Point mutations in a nanobody directed at a HEAT repeat domain-containing protein

The target is a HEAT repeat domain-containing protein, possibly represented here by a single domain. The site lies mostly on helices, with a few loop residues, and combines acidic side chains with small or aliphatic ones and some arginine.

Target sequence: MSCATSEAALVALDQIDRDHYADRLEAVLSDDHHAARRNALISLFKLRGEDVLDDAIGLAADPSDRVRKWAAHVLGGIDDDRARTTLEGLAMSDDSDIVALTARHARSVDPDRFRRRFAGALEEGDTLLPGEDLLNRQPTL

Starting nanobody (VHH) sequence: EVQLVESGGGVVQPGGSLRLSCVASRIDIKYQTMAWYRQTPGNQRDWLATITSKGRTNYADSVKGRFTVSRDNAKNTVYLQMNSLRPEDTALYYCRDVENNYWGQGTLVTVSS

A model of the two together, with the target as the first chain:
Amino acid sequence: MSCATSEAALVALDQIDRDHYADRLEAVLSDDHHAARRNALISLFKLRGEDVLDDAIGLAADPSDRVRKWAAHVLGGIDDDRARTTLEGLAMSDDSDIVALTARHARSVDPDRFRRRFAGALEEGDTLLPGEDLLNRQPTL
Amino acid sequence: EVQLVESGGGVVQPGGSLRLSCVASRIDIKYQTMAWYRQTPGNQRDWLATITSKGRTNYADSVKGRFTVSRDNAKNTVYLQMNSLRPEDTALYYCRDVENNYWGQGTLVTVSS
């Protein structure tokens, strides 16, 4: 039987590895290419959940509508007043119809139900976020 | 209600520097994501820089390395330091509270000989 100290050490090493990966993803949030910024946000949301709130709000001002669309999607899964306020602004004022529509949809979904779908996807190691099926069936370039 | 007031614009020669300020009232910017934009006549506002409440920054390619966004939460102020200015930087510069979608009135920057 492994001692409790050995299990605690393995858990600590795994957490350090995830923290280093998250740090690298955070650097990619300012990459020159919009697809890299988008993918980094999605990956950080899978790793940190609601702790990405500040970064998701920052990317709601991104010049790429594809990044802003995913910021709206991520914000829809966060139970926080700042997320709700940001979604309202995107829904009413964003110059991209796709972003405004995505934000409107995200506002219509209960964040708690949305988060439960994220938890299931993260536990299965699935790269899909709630709503990714709809986006994959409607290809975005 | 909420007000964002930009200042620091003016006339400067190419290669020069300016620091713009955006003072907020009736909100505490400590918890806000703030951004800078600029606009030339007949065009949409162009995003330049964002600073999150935790201080993470991002820049448009056209200004990266020349412009720096920063914040002073104690003064409820956001700054845009602009270096190595070029004539194409001539524009009306706006501050934005991204979360609440409030805009300032703008401050004019003219870069010319």

Residues are numbered sequentially along each chain, not by an antibody scheme. In the starting design, the binder's CDR2 loop faces target Glu26, Ser30, Asp54 and Asp55, while CDR1 and CDR3 together meet target Ile57, Ala61, Arg82 and Ser93. All structures and changes in binding described here are predictions, not measurements. Each trial makes one mutation in the binder and is compared with the current lead, which is initially the starting design.

1. Arg56→Gly removes a CDR2 side chain that rests against target Glu26 and forms salt bridges with Glu26 and Asp55. The variant is far inferior by the score. It yields no reliable model of the complex, but a likely cause is the loss of charge pairing, perhaps compounded by the flexibility of glycine.

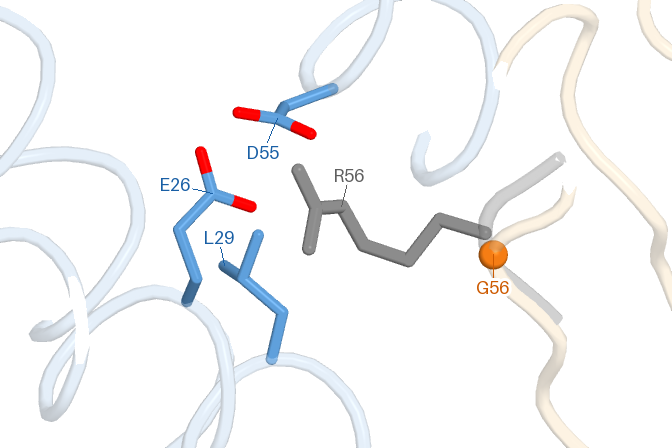
Binder Arg56→Gly, with the old side chain in gray, the new residue in orange and target Glu26, Leu29 and Asp55 in blue. These views use one predicted model apiece and draw its polar contacts as dashes; the text goes by what most predictions agree on, which may be fewer bonds.

2. Arg56→Asp reverses the charge of the same residue, the partner of target Glu26 and Asp55. This is expected to reduce affinity greatly. No binding arrangement is predicted with confidence; a carboxylate beside two acidic residues would plausibly turn attraction into repulsion.

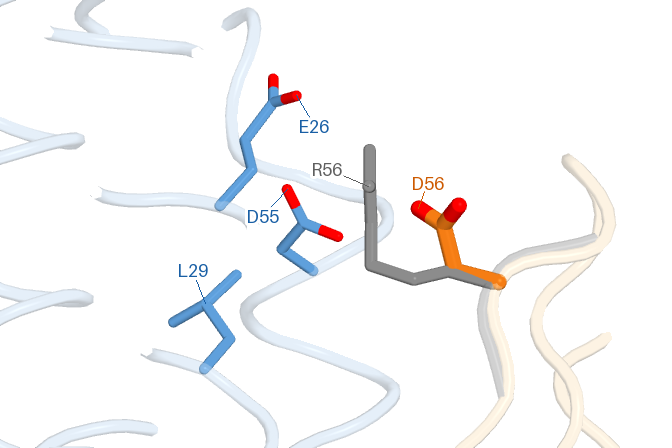
Arg56→Asp, laid onto the earlier design's pose, with target Glu26, Leu29 and Asp55.

3. Tyr31→Phe removes the hydroxyl from a CDR1 residue whose backbone hydrogen-bonds to target Arg82. The score is essentially unchanged, and the starting design remains the current lead. The backbone bond persists, and binder Lys64 gains a hydrogen bond to the backbone of target Ser30. The hydroxyl appears dispensable, as fits a contact made through the main chain.

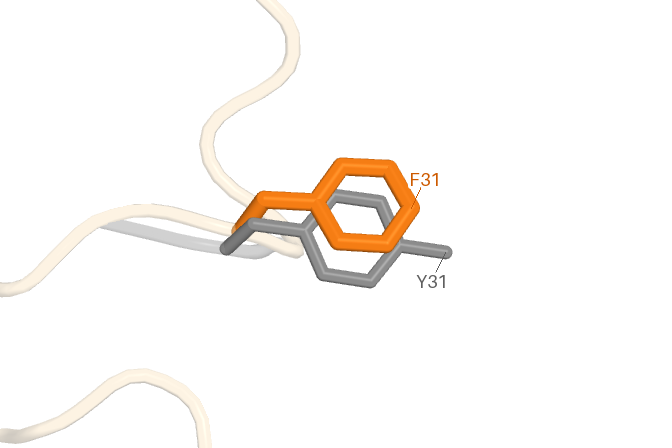
Tyr31→Phe, with no target residue near enough to be drawn.

4. Ser53→Ala alters a CDR2 residue that hydrogen-bonds to target Asp54 through both backbone and side chain. The variant is superior by the score and becomes the current lead. Only the backbone bond remains, so the contacts do not explain the gain. Possibly the serine's bond does not repay the cost of stripping water from its hydroxyl.

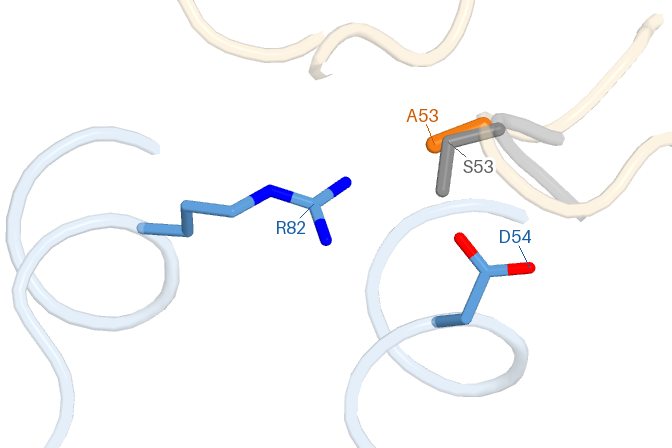
Ser53→Ala beside target Asp54 and Arg82.

5. Thr50→Ile places a larger, nonpolar side chain at a CDR2 position that only grazes target Gly58 and Ala61. A large reduction in affinity is expected. The complex cannot be modelled reliably, but there may be too little room for isoleucine against this helix.

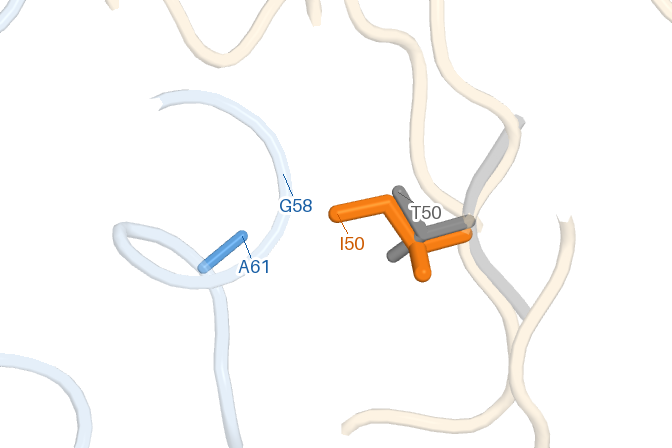
Thr50→Ile facing target Gly58 and Ala61.

6. Val98→Ile adds one carbon to a CDR3 side chain lying against target Ala60 and Ala61. By the score, the result is far inferior to the current lead. Ile98 keeps the contact with Ala61 but not with Ala60, suggesting that its shape fits this surface less well, although so small a difference hardly accounts for the size of the drop.

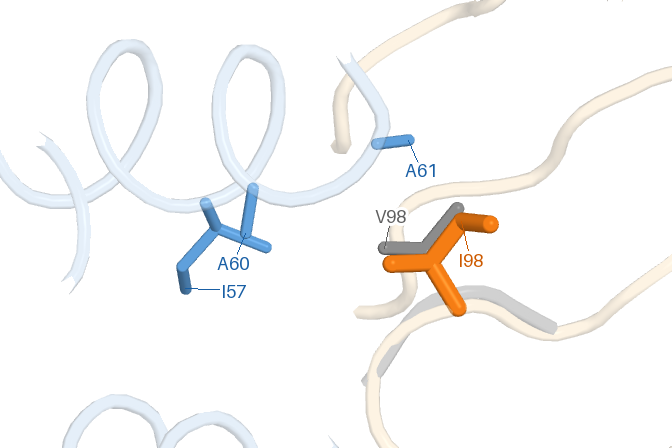
Val98→Ile with target Ile57, Ala60 and Ala61.

7. Thr52→Tyr introduces an aromatic ring in CDR2, where threonine both touches and hydrogen-bonds to target Asp54. The mutation is expected to reduce affinity sharply. The binder's placement becomes uncertain, probably because tyrosine cannot put its hydroxyl where threonine does and its ring crowds the target helix.

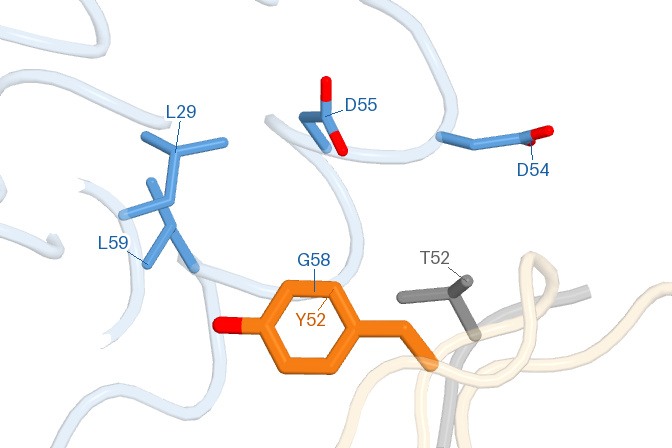
Thr52→Tyr among target Leu29, Asp54, Asp55, Gly58 and Leu59.

8. Thr33→Asn puts an amide at a CDR1 position that leans on target Ile57. This variant is far inferior by the score and gives no dependable structure of the complex. Asparagine is more polar and lacks threonine's methyl group, which likely makes it a poor neighbour for isoleucine.

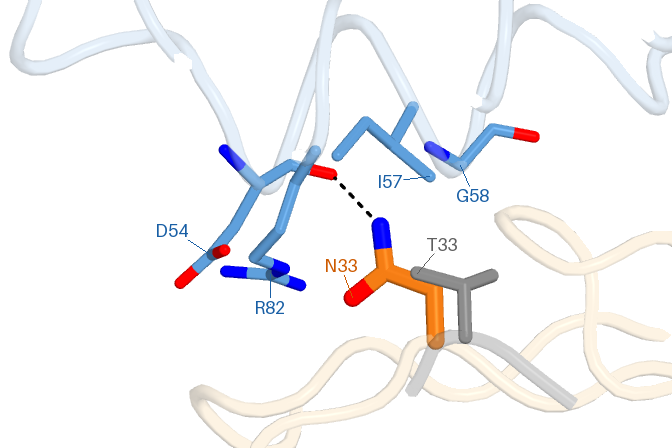
Thr33→Asn near target Asp54, Ile57, Gly58 and Arg82.

9. Thr33→Val exchanges a hydroxyl for a methyl group in the same residue, next to target Ile57. The change is expected to enhance affinity and is carried forward with Ala53. Val33 preserves the contact with Ile57. Considered alongside the asparagine result, this suggests that the position favors a compact, branched, nonpolar side chain.

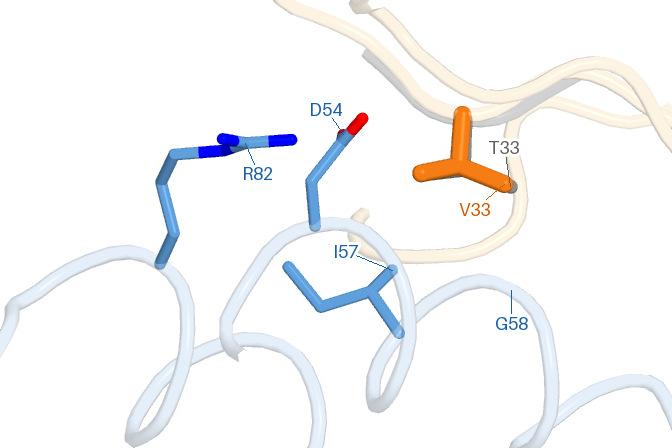
Thr33→Val near target Asp54, Ile57, Gly58 and Arg82.

10. Gln32→Lys adds a positive charge to a CDR1 residue in marginal contact with target Arg82. The score shows no appreciable difference, and the mutation is not retained. Lys32 is just as peripheral, which may be why the like charge carries no evident penalty.

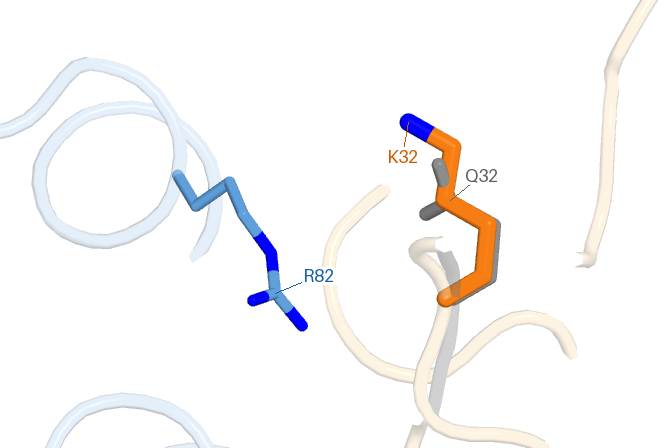
Gln32→Lys and target Arg82.

11. Arg56→Tyr substitutes a neutral aromatic residue for the CDR2 arginine, which in the current lead lies against target Glu26 and Asp55 and forms salt bridges with both. Affinity is expected to be much reduced. Tyr56 still touches Glu26, and binder Lys54 gains a hydrogen bond to the backbone of target Asp51, but both salt bridges are gone. Bulk apparently cannot stand in for positive charge here.

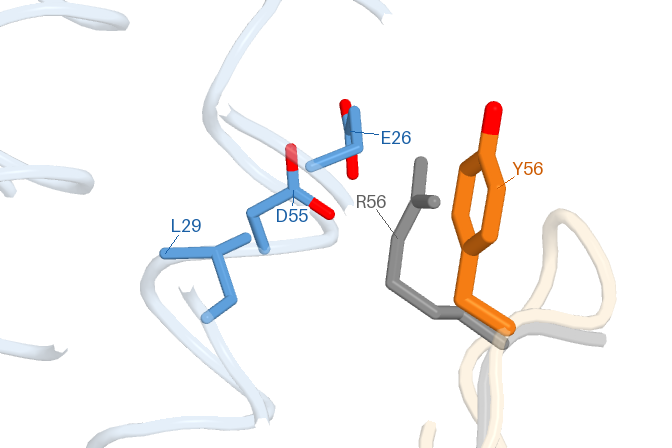
Arg56→Tyr with target Glu26, Leu29 and Asp55.

12. Asn58→Glu lengthens and charges a CDR2 residue that hydrogen-bonds to the backbone of target Leu29 and rests on Ser30. The variant is inferior by a wide margin in the score, and its contacts cannot be assigned with confidence. Glutamate lacks the amide's hydrogen-bond donor and brings negative charge to an already acidic site; either could be responsible.

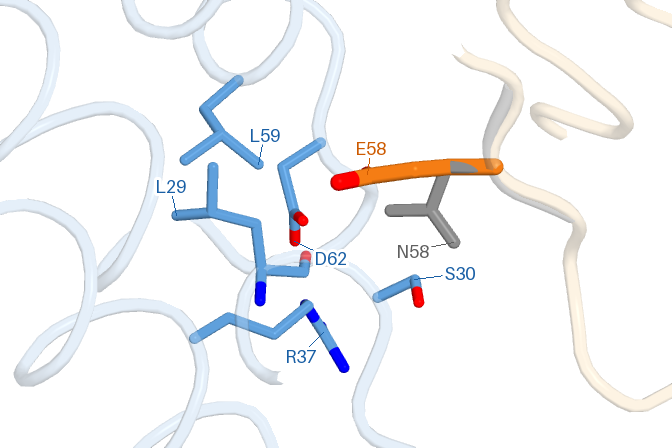
Asn58→Glu, laid onto the earlier design's pose, with target Leu29, Ser30, Arg37, Leu59 and Asp62.

13. Asn101→His changes a CDR3 residue that hydrogen-bonds to target Ser93. Predicted affinity stays about the same, and the current lead keeps asparagine. His101 instead bonds to the backbone of target Thr85 and Gly89 and sits against Thr86 and Gly89. The new contacts may simply offset the lost one, so a busier interface need not be a better one.

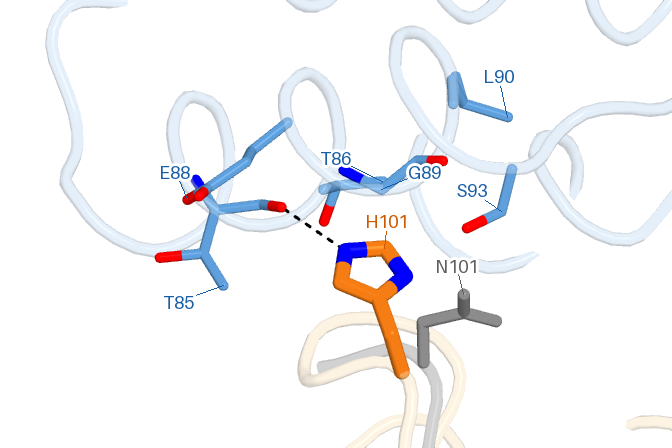
Asn101→His with nearby target residues, including Thr85, Thr86, Gly89 and Ser93.

14. Glu99→Asp shortens a CDR3 side chain that touches target Ile57 and forms a salt bridge with Arg82. The variant is superior by the score and becomes the current lead. Asp99 keeps both interactions and adds a backbone-to-backbone hydrogen bond with target Thr86. Binder Val33 also gains contact with target Gly58, and binder Val98 with target Ile57. The shorter acid probably lets the loops settle closer while preserving the charge pair.

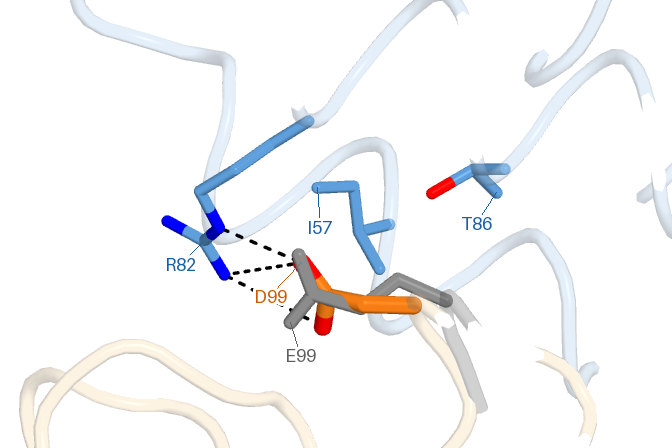
Glu99→Asp with target Ile57, Arg82 and Thr86.

15. Thr52→Asn replaces the CDR2 threonine that hydrogen-bonds to target Asp54. The mutation is expected to reduce affinity greatly. Asn52 touches Asp54 and hydrogen-bonds to both Asp54 and Asp55, while binder Arg56 loses its packing against target Asp55. The added bond may come at the expense of the arginine's fit; as with tyrosine, threonine's compact shape seems hard to replace.

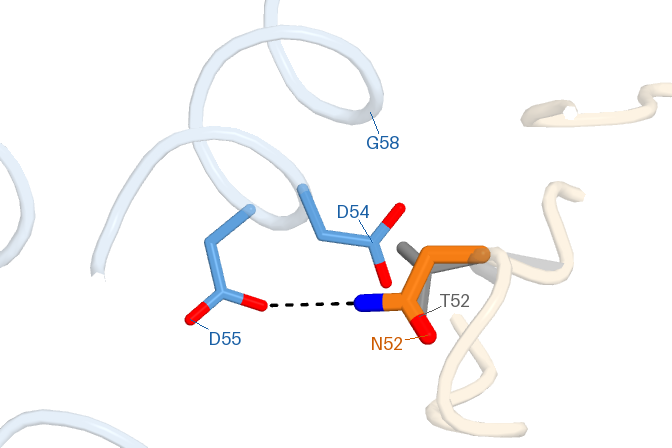
Thr52→Asn beside target Asp54, Asp55 and Gly58.

16. Val98→Phe enlarges the CDR3 residue that now contacts target Ile57 and Ala61. The result is inferior by the score. Phe98 reaches target Ala60, Ala61, Thr86 and Leu90 but leaves Ile57, and binder Arg56 gains contact with target Leu29. The broader packing does not explain the loss, although the results for isoleucine and phenylalanine both suggest that valine seats the loop better than larger side chains do.

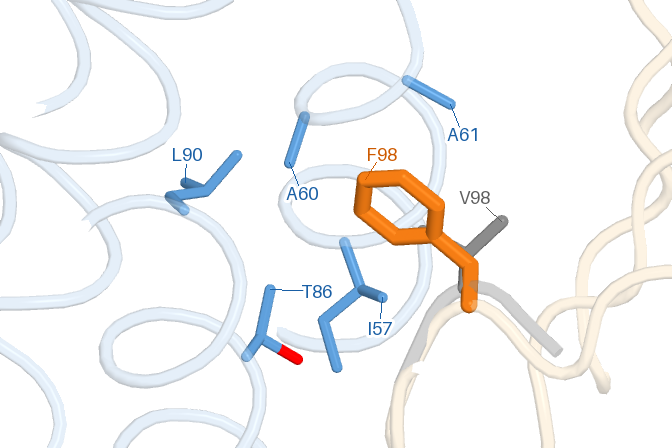
Val98→Phe among target Ile57, Ala60, Ala61, Thr86 and Leu90.

17. Arg56→His places an imidazole in CDR2, where arginine now lies against target Glu26 and Asp55 and forms a salt bridge with Asp55. By the score, the variant is far inferior. His56 scarcely reaches either acid, although binder Thr57 gains a hydrogen bond from its backbone to target Ser30. Histidine is shorter and mostly neutral, so this result, like those for glycine, aspartate and tyrosine, points to a need for a long, positively charged side chain.

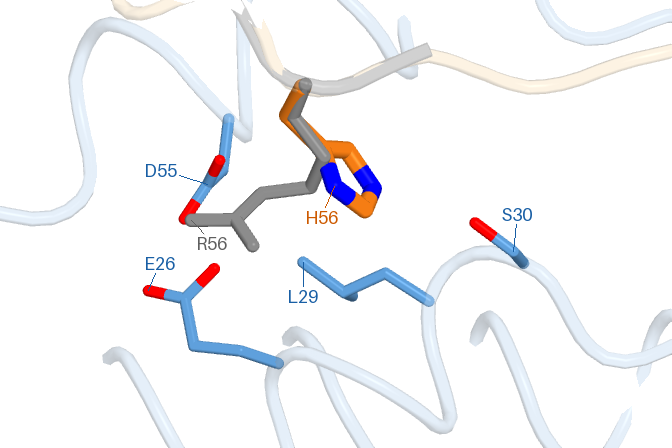
Arg56→His with target Glu26, Leu29, Ser30 and Asp55.

18. Asp99→Trp puts an indole in place of the CDR3 acid that touches target Ile57, pairs with Arg82 and shares a backbone hydrogen bond with Thr86. Affinity is expected to be greatly reduced, and the current lead stands. No trustworthy model of the complex emerges. Tryptophan cannot form the salt bridge, and its bulk presumably prevents the close approach that aspartate allows.

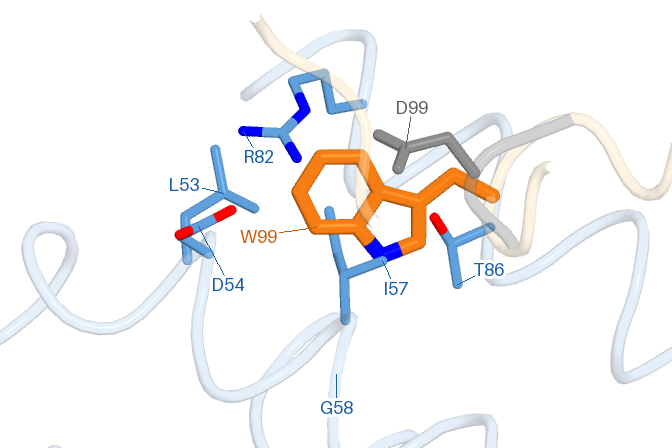
Asp99→Trp, laid onto the earlier design's pose, with target residues including Asp54, Ile57, Arg82 and Thr86.

The best design overall is that of trial 14, which carries Thr33→Val, Ser53→Ala and Glu99→Asp. It is far superior to the starting design by the score, and its interface is predicted with confidence.

Final sequence: EVQLVESGGGVVQPGGSLRLSCVASRIDIKYQVMAWYRQTPGNQRDWLATITAKGRTNYADSVKGRFTVSRDNAKNTVYLQMNSLRPEDTALYYCRDVDNNYWGQGTLVTVSS

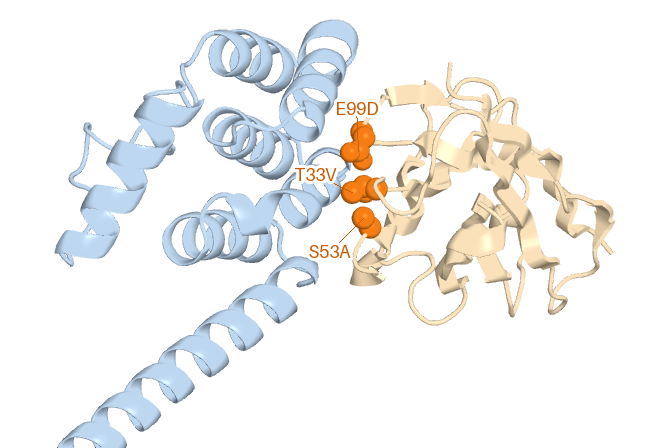
The whole final complex, with the target in pale blue, the binder in pale orange and the side chains that differ from the start as orange spheres.

Against the acidic part of this target, the predictions favor a CDR2 with a long cationic residue and compact neighbours. Binder Arg56 engages target Glu26 and Asp55, and every replacement tried is strongly disfavored. Target Asp54 is held by binder Thr52 and the backbones of Ala53 and Lys54, with alanine preferred to serine at position 53. Beside target Ser30, the binder's neutral Asn58 is preferred to glutamate. In the framework, binder Trp47 rests on target Pro63, and binder Lys64 pairs with target Asp32, which also lies near the like-charged binder Asp61; these positions are untested.

Around target Ile57, Gly58 and Ala61, the predictions favor small, branched, nonpolar side chains, namely valine at binder positions 33 and 98, together with a short acid at position 99 to pair with target Arg82. Binder positions 31, 32 and 101 each tolerate the one substitution tried, without benefit. The changes to avoid are added bulk at binder positions 50, 52, 98 and 99, an amide at 33 or 52, negative charge at 58 and loss of the positive charge at 56. Overall, the predictions favor small adjustments that remove a hydroxyl or shorten a side chain at positions 33, 53 and 99 while keeping the charge pairs with target Asp55 and Arg82.